The target is the small CPxCG-related zinc finger protein from Halobacteria.

Target sequence: MPDDGDAELAKKPRAGVVTCPSCDLHVAVAEPNDAVELYRRHANVTGHDVEWERVAFGAEAESDDVKEALIELGEDHPDGVELGRLAAALTDNGVAIGETLDAVRDLRMSGEIYEPRDDHVLAV

Starting minibinder sequence: MTKEEIIEEIVEYGMKNNQMFHILGEYIKKLMKENGYYSDEDGYEVWDEVLKRYKKKRDEWFAQQ

Predicted starting complex, target first:
């Protein structure tokens, strides 16, 4: 019978925690795209930033280039990679949520990526 | 423009241009500032209503594809 605190971490729901360095915002999100929506709402209304404090969505990418990371993740997500999953995968490589979203906007405008459904993207 | 007019303009813009929702926030912020709405409370009000209406219209659009 397994016991102790290591099993407790394995039982956590897939979740993340986002915070704002400028105020008391501290929110757990169950889905990766909830973090994107919260980022947009908070950053666009207040001008504040939103950062990952904790990321548990299982998303990983080797590259710190947003398009390269999207291509890697897209192999496992043929119907679209959630923007929040892309942002979560890039945060360990030093790319903030806002930087990911800015790059996605630029890539969409240049025709290098597309959105097969809301807030999901794939490389063209 | 009133808040209602701003909301309608942004939803229409997004639908006409097939915009990803995450980029509408920049346009919301731009129109709010241009029309003198600087408070966070006004910003949240407009944001939440745009999100509600736009997601509904986008869901309907995708269902018809």
């Amino acid at each position: 019978m397994p016991d102790d605190g290591d099993a407790e971490l394995a039982k956590k729901p897939r979740a993340g925690v986002v915070t704002c360095p400028s105020c008391d915002l501290h929110v757990a999100v169950a889905e990766p795209n909830d973090a994107v929506e919260l980022y947009r709402r908070h950053a666009n209304v207040t001008g504040h930033d939103v950062e990952w404090e904790r990321v548990a969505f299982g998303a990983e990418a080797e590259s710190d280039d947003v398009k390269e990371a999207l291509i890697e993740l897209g192999e496992d997500h043929p119907d679209g990679v959630e923007l929040g999953r892309l942002a979560a995968a890039l945060t360990d490589n030093g790319v903030a949520i806002g930087e990911t979203l800015d790059a996605v906007r630029d890539l969409r405008m240049s025709g290098e990526i597309y959105e097969p459904r809301d807030d999901h993207v794939l490389a063209v | 423009m009133t808040k209602e007019e701003i909301i309608e303009e942004i939803v229409e813009y997004g639908m006409k241009n097939n915009q990803m929702f995450h980029i509408l926030g920049e346009y919301i912020k731009k129109l709010m500032k241009e029309n003198g709405y600087y408070s966070d409370e006004d910003g949240y009000e407009v944001w939440d209503e745009v999100l509600k209406r736009y997601k509904k219209k986008r869901d309907e659009w995708f269902a018809q594809q």

Every structure and every effect on binding here is a computed prediction, not a measurement.

## Variant 1: position 26

Relative to the starting design, p.Glu26Gln probably binds about the same. In the binder's second helix, Glu26 forms a salt bridge with the target's Arg105, but it also sits near the target's negative Asp102. Neutral glutamine gives up both interactions and only brushes target residues Asn44 and Arg105. We may be seeing an attraction and a repulsion cancel. The starting sequence remains our working design, the best so far and the basis for the next variant.

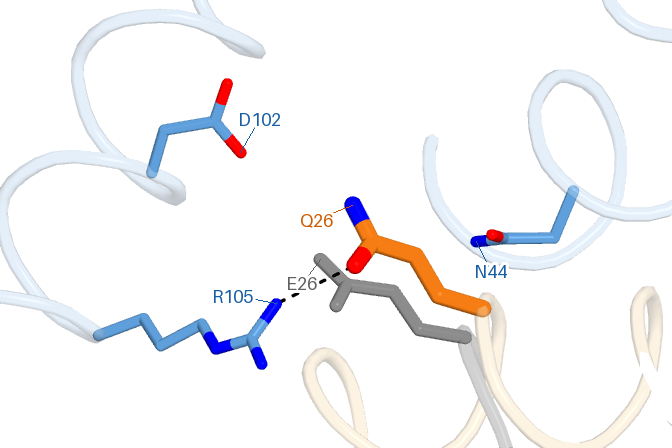
The p.Glu26Gln replacement, with the old side chain in gray, the new one in orange, and target residues Asn44, Asp102 and Arg105 in blue. In every panel, a dashed line is a polar contact in that particular model; the text goes by what most predictions agree on, which may be fewer bonds.

## Variant 2: positions 43 and 58

With p.Gly43Trp/p.Arg58Gln, the binder is predicted to hold the target less firmly. Both positions lie in the third helix, where Gly43 grazes the target's Val45 and Arg58 forms a salt bridge with the target's Asp118. The variant cannot be placed reliably on the target, so we have no new contacts to read. Either the added bulk or the lost charge could matter, and we keep neither replacement.

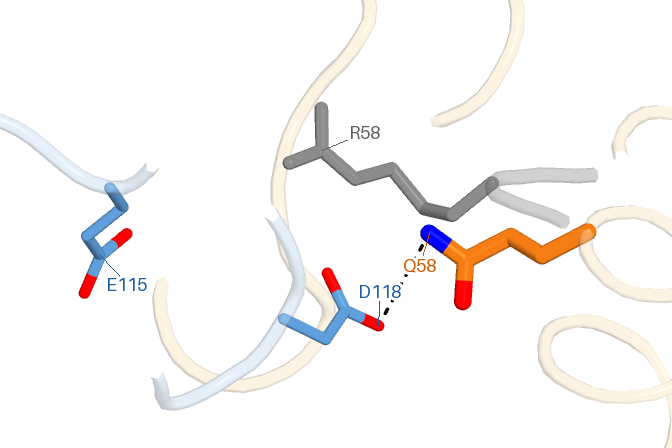
The p.Arg58Gln replacement beside target residues Glu115 and Asp118.

## Variant 3: position 17

The predicted effect of p.Asn17Ile is that binding gets much weaker. Asn17, in the binder's first helix, has no consistent partner on the target, and the variant's placement is uncertain, so contacts do not explain the loss. Perhaps a branched, hydrophobic side chain disturbs the turn into the neighboring loop. We keep asparagine.

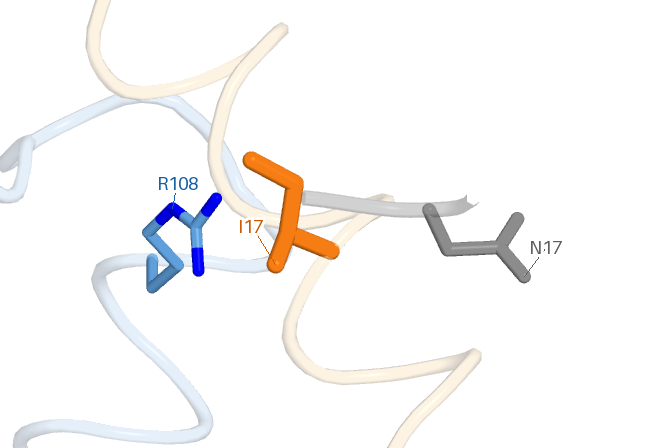
The p.Asn17Ile variant laid onto the earlier design's pose, with the target's Arg108.

## Variant 4: positions 28 and 51

Compared with the working design, p.Ile28Phe/p.Leu51Glu is expected to bind far better. In the second helix, Ile28 makes no lasting contact, whereas the larger phenylalanine reaches the target's Asn44 and Val45. In the third helix, Leu51 rests against the target's Glu37, and glutamate puts a like charge there instead. The binder's Met20 also picks up the target's Val104.

The new aromatic packing looks like the more natural explanation, but the replacements arrive together and we cannot divide the credit. Both enter the working design.

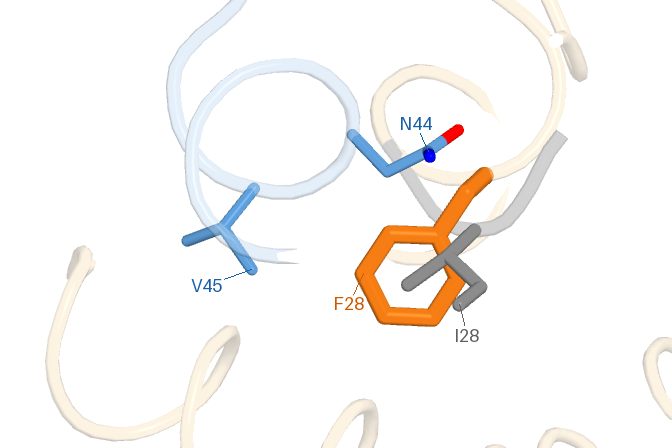
The p.Ile28Phe replacement with target residues Asn44 and Val45, the old binder laid onto the new pose.

## Variant 5: position 44

With p.Tyr44Asp, the modelled binder holds the target less firmly. Tyr44, in the third helix, lies against the target's Arg41 and Val45. Aspartate trades that packing for a salt bridge and a backbone hydrogen bond with Arg41, and the binder's Glu51 pairs with the same arginine. Notice that new charge pairs do not guarantee a gain: a side chain this short may cover too little surface. Tyrosine stays.

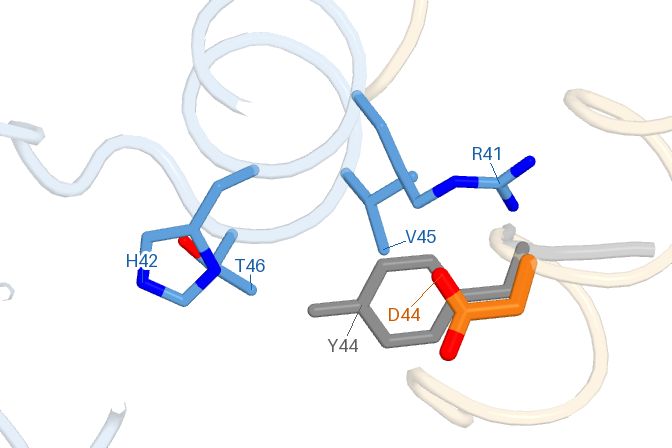
The p.Tyr44Asp replacement among target residues Arg41, His42, Val45 and Thr46.

## Variant 6: position 51

The expected effect of p.Glu51Tyr is that binding gets neither stronger nor weaker. Tyrosine removes the like charge beside the target's Glu37 and packs against that residue, while the binder's Lys55 moves its salt bridge from Glu37 to the target's Asp118. This suggests that the apparent repulsion costs little, and the working design retains Glu51.

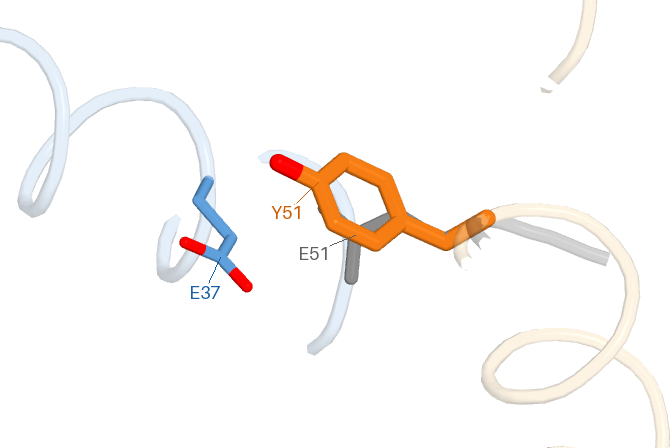
The p.Glu51Tyr replacement next to the target's Glu37.

## Variant 7: position 23

Relative to the working design, p.Ile23Glu is predicted to bind better. Ile23, in the second helix, leans on the target's Arg105. Glutamate preserves that contact and adds a salt bridge to the target's Arg108, a reasonable match for this basic patch.

Elsewhere, the binder's Met20 reaches target Val121 and its Glu51 pairs with target Arg40, while its Lys55 and Arg58 lose their bridges to target Glu37 and Asp118, respectively. The gain may therefore reflect the wider rearrangement as much as the new bridge. We carry Glu23 forward.

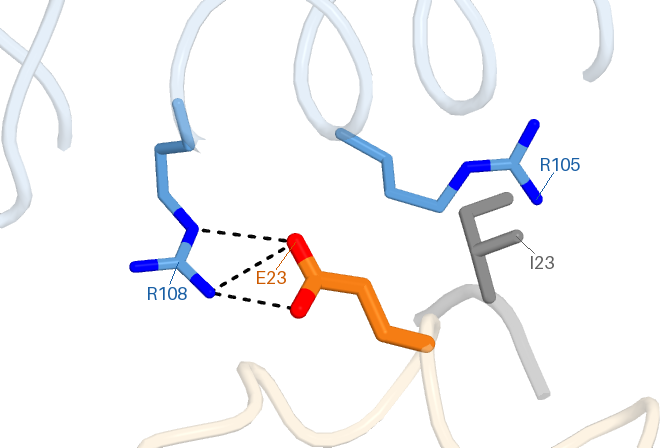
The p.Ile23Glu replacement with target residues Arg105 and Arg108, the old binder laid onto the new pose.

## Variant 8: positions 58 and 62

With p.Arg58Asp/p.Phe62Tyr, the binder is expected to grip the target less firmly. These third-helix positions face a target loop, where Arg58 now pairs with the target's Glu115 and Phe62 covers the stretch from Glu115 to Asp118. Aspartate brings a negative charge near Asp118, and tyrosine finds no stable contact.

The binder shifts, gaining contacts with target His42 and Thr46, while its Asn18 and Met20 let go of target Arg108. Charge reversal and lost ring packing could both contribute, and we leave the pair behind.

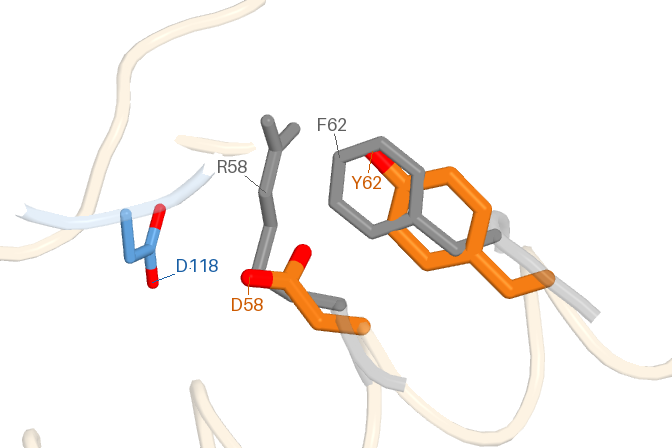
The p.Arg58Asp/p.Phe62Tyr replacements with the target's Asp118, the old binder laid onto the new pose.

## Variant 9: position 21

The computed effect of p.Phe21Arg is that binding gets stronger. Phe21, in the second helix, lies against the target's Arg40. Arginine maintains that packing despite the like charge, and it forms salt bridges with the target's Asp118 and Asp119. Reaching this acidic pair plausibly outweighs the repulsion. The binder's Met20 also meets Asp119, and its Tyr44 adds contacts with target His42 and Thr46. Arg21 joins the working design.

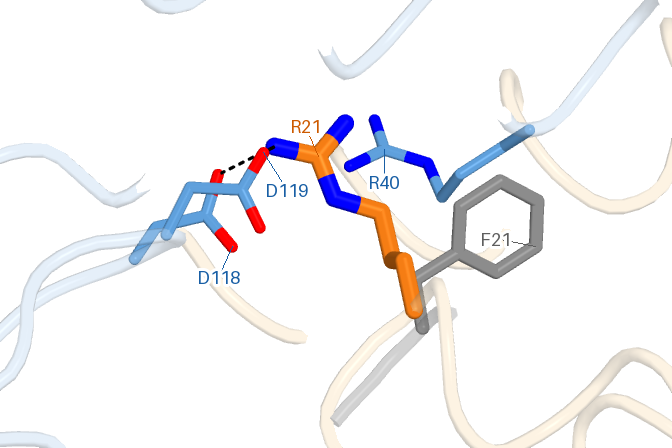
The p.Phe21Arg replacement with target residues Arg40, Asp118 and Asp119.

## Variant 10: positions 21 and 44

Against the working design, p.Arg21Pro/p.Tyr44Lys is predicted to bind far worse. Proline loses the salt bridges and packing of Arg21, and it also constrains the backbone. Lysine still touches the target's Arg41, with a like charge, but gives up tyrosine's contacts with target His42, Val45 and Thr46. The binder moves, and its loop detaches from target Arg108. Either replacement may contribute, and neither is kept.

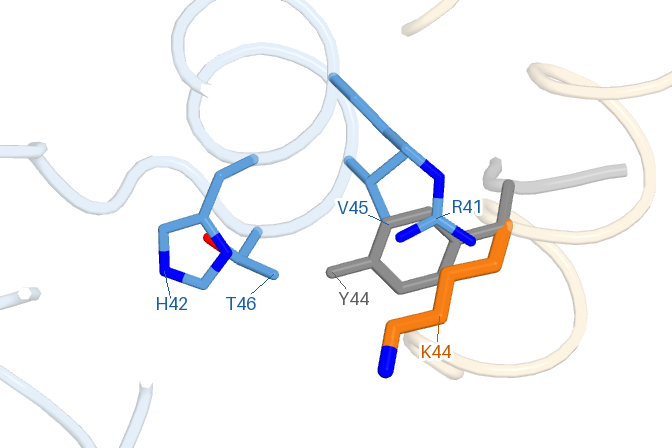
The p.Tyr44Lys replacement near target residues Arg41, His42, Val45 and Thr46.

## Variant 11: position 44

With p.Tyr44Arg, the modelled binder holds the target about as firmly. Arginine packs against the target's Arg41 despite their shared charge, losing the hydrogen bond to target His42 and the contacts with Val45 and Thr46 nearby. Set beside aspartate, this suggests that enough length to lie along Arg41 matters more than charge. It also casts suspicion on proline in the previous variant, although lysine is not arginine. We stay with Tyr44.

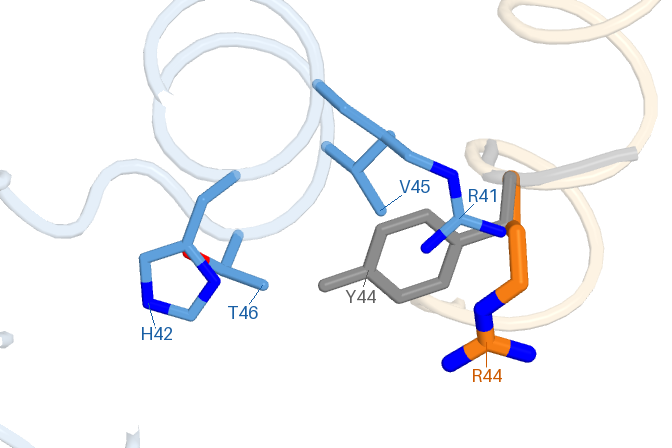
The p.Tyr44Arg replacement with target residues Arg41, His42, Val45 and Thr46.

## Variant 12: positions 25 and 43

The predicted effect of p.Gly25Ala/p.Gly43Trp is stronger binding. Alanine, in the second helix, only skims the target's Asn44, as glycine does. Tryptophan turns a glancing contact with the target's Val45 into real packing, while the binder's Phe28 leaves Val45 and its Tyr44 leaves target His42 and Thr46.

Covering the valine may help, as may removing flexible glycines from helices. Recall that Trp43 fares worse alongside Gln58, so a paired result is no verdict on either member. Both replacements go forward.

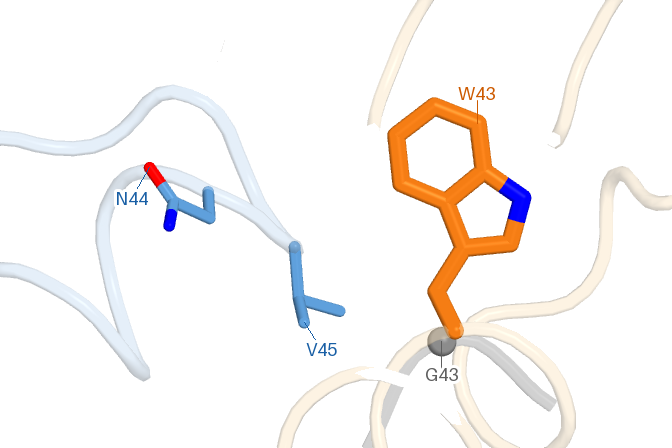
The p.Gly43Trp replacement beside target residues Asn44 and Val45.

## Variant 13: position 23

Relative to the working design, p.Glu23Val is expected to bind about the same. Valine stays against the target's Arg105 but loses glutamate's packing and salt bridge with the target's Arg108. That bridge therefore seems dispensable in this background, and the contacts do not tell us why valine matches glutamate when isoleucine earlier falls short. Glu23 remains.

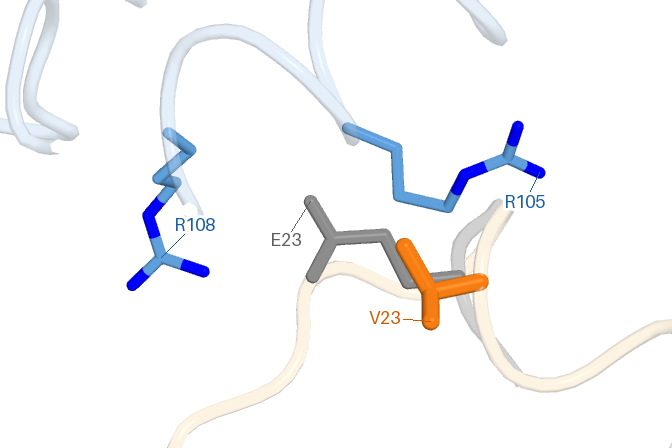
The p.Glu23Val replacement with target residues Arg105 and Arg108.

## Variant 14: position 18

With p.Asn18Asp, the binder's predicted hold on the target loosens. Asn18, in the loop after the first helix, makes a backbone hydrogen bond with the target's Arg108. Aspartate keeps it and adds a salt bridge, but also approaches the target's negative Glu115. The binder's Met20 loses target Asp119 and Val121, and its His22 switches its hydrogen bond from target Leu101 to target Arg40. The added charge may unsettle this whole segment, so we retain Asn18.

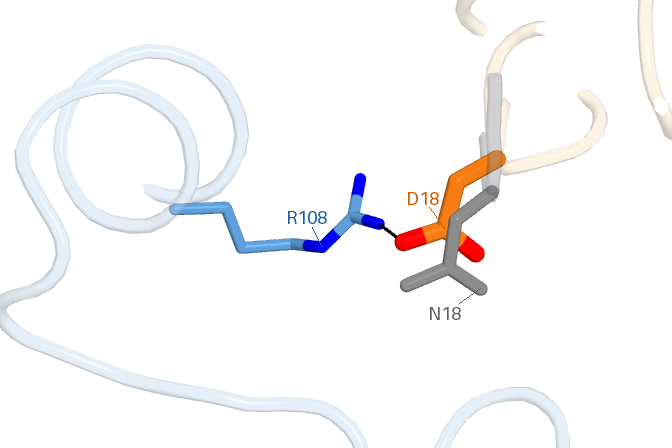
The p.Asn18Asp replacement next to the target's Arg108.

## Variant 15: positions 22 and 51

The expected effect of p.His22Val/p.Glu51Tyr is that binding gets much weaker. His22, in the second helix, sits against the target's Arg40 and Leu101 and hydrogen bonds to the Leu101 backbone. Valine touches both but cannot make that bond. Tyrosine packs against target Glu37 and gives up the Glu51 bridge to Arg40.

Since p.Glu51Tyr alone changes little, valine is the likelier cause, though that comparison comes before the bridge forms. We keep neither.

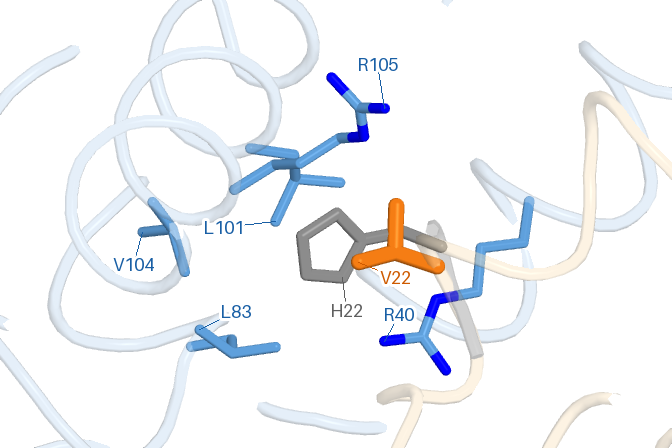
The p.His22Val replacement among target residues Arg40, Leu83, Leu101, Val104 and Arg105.

## Variant 16: positions 22 and 43

Compared with the working design, p.His22Asp/p.Trp43Leu is predicted to bind worse. Aspartate forms a salt bridge with the target's Arg40 and still touches its Leu101, but without the backbone hydrogen bond. Meanwhile, the binder's Trp47 and Glu51 lose their own contacts with Arg40. Leucine meets target Val45 with a smaller surface than tryptophan offers. The new bridge may simply displace other interactions, although the two replacements cannot be separated. The working design is unchanged.

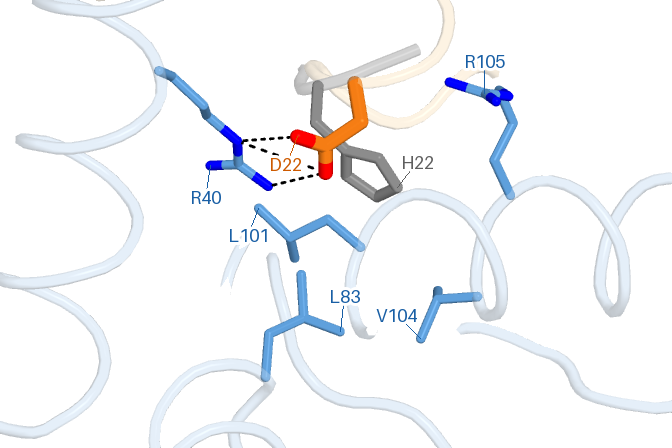
The p.His22Asp replacement with target residues Arg40, Leu83, Leu101, Val104 and Arg105.

## Variant 17: position 22

With p.His22Leu, the modelled binder holds the target less firmly. Leucine settles against the target's Leu101 and Val104, giving up the contact with target Arg40 and the backbone hydrogen bond. The binder's Met20 also loses target Asp119 and Val121. Here position 22 changes alone, and hydrophobic contact appears unable to replace histidine's combination of packing and hydrogen bonding. His22 stays.

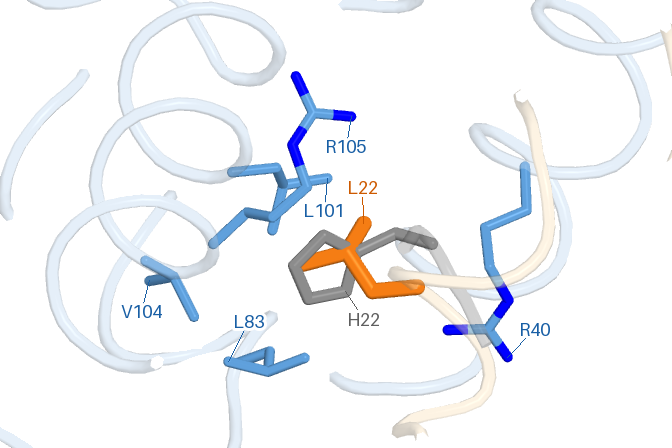
The p.His22Leu replacement near target residues Arg40, Leu83, Leu101, Val104 and Arg105.

## Variant 18: positions 58 and 59

The computed effect of p.Arg58His/p.Asp59Glu is far weaker binding. In the third helix, histidine exchanges arginine's salt bridge with target Glu115 for packing and a hydrogen bond with target Asp118. Glutamate at 59, like aspartate, leaves a negative charge near Asp118. Histidine is mostly neutral, so losing a positive charge beside this acidic loop may matter, but the contacts hardly explain so large a drop. Neither replacement goes forward.

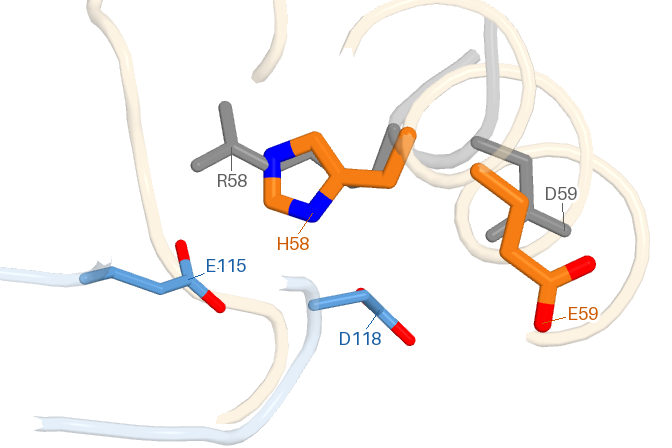
The p.Arg58His/p.Asp59Glu replacements beside target residues Glu115 and Asp118.

## Variant 19: positions 25 and 62

Relative to the working design, p.Ala25Asn/p.Phe62Asn is expected to bind worse. Position 25 makes only slight contact with the target's Asn44 either way. At position 62, phenylalanine spans target Glu115, Pro116, Arg117 and Asp118, whereas asparagine reaches only Arg117. Lost packing is the visible candidate, although asparagine at 25 may also suit the helix less well. We set both aside.

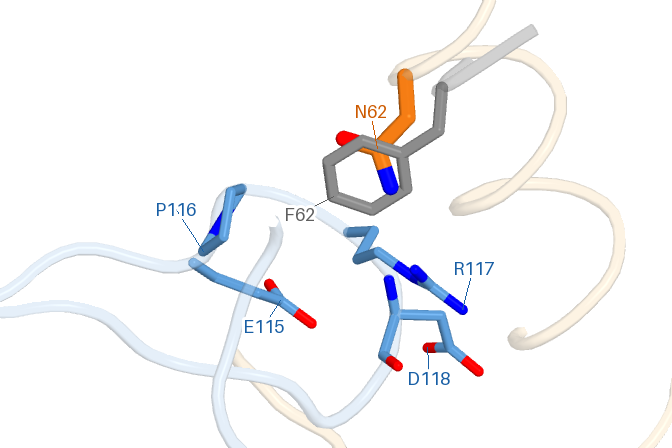
The p.Phe62Asn replacement with target residues Glu115, Pro116, Arg117 and Asp118.

## The design and its target

The best design in the series is variant 12, which carries p.Phe21Arg/p.Ile23Glu/p.Gly25Ala/p.Ile28Phe/p.Gly43Trp/p.Leu51Glu. It is predicted to bind far better than the starting design, and its interface is modelled with confidence.

Final sequence: MTKEEIIEEIVEYGMKNNQMRHELAEYFKKLMKENGYYSDEDWYEVWDEVEKRYKKKRDEWFAQQ

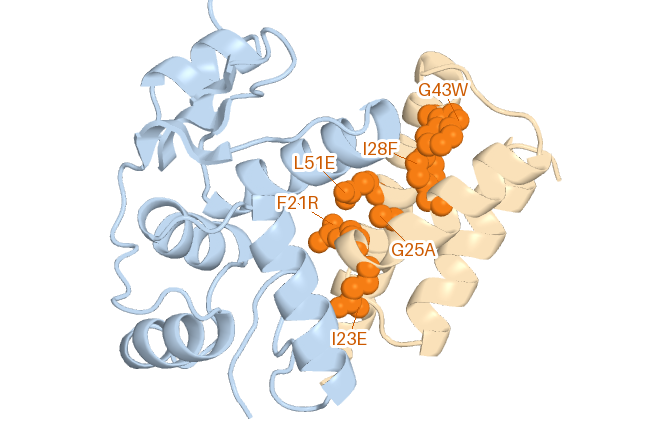
The whole final complex, with the target in pale blue, the binder in pale orange, and side chains that differ from the start as orange spheres.

So what does this target want? Around the binder's first loop and second helix, the predictions favor a neutral Asn18 at the target's Arg108, with Met20 packed alongside. They favor arginine at 21 to reach target Asp118 and Asp119, and histidine at 22 to pack against target Arg40 while bonding to the target backbone at Leu101. Position 23 accepts glutamate or valine.

Along the target helix from Arg40 to Val45, they favor large binder side chains: Phe28, Trp43, Trp47, and tyrosine or arginine at 44. The support for Phe28 and Trp43 comes from paired replacements, and that for Trp47 from contacts alone. The binder's Asp48 and Glu51 pair with this helix's arginines. Facing the target loop from Glu115 to Asp118, the predictions favor a positive Arg58 and a nonpolar ring at 62, again on paired evidence.

They disfavor isoleucine at binder position 17, aspartate at 18 or 44, and every replacement tried for His22, as well as the combinations that put proline at 21 or remove Arg58 or Phe62. Above all, they caution against adding a salt bridge at the expense of the packing and hydrogen bonds around it.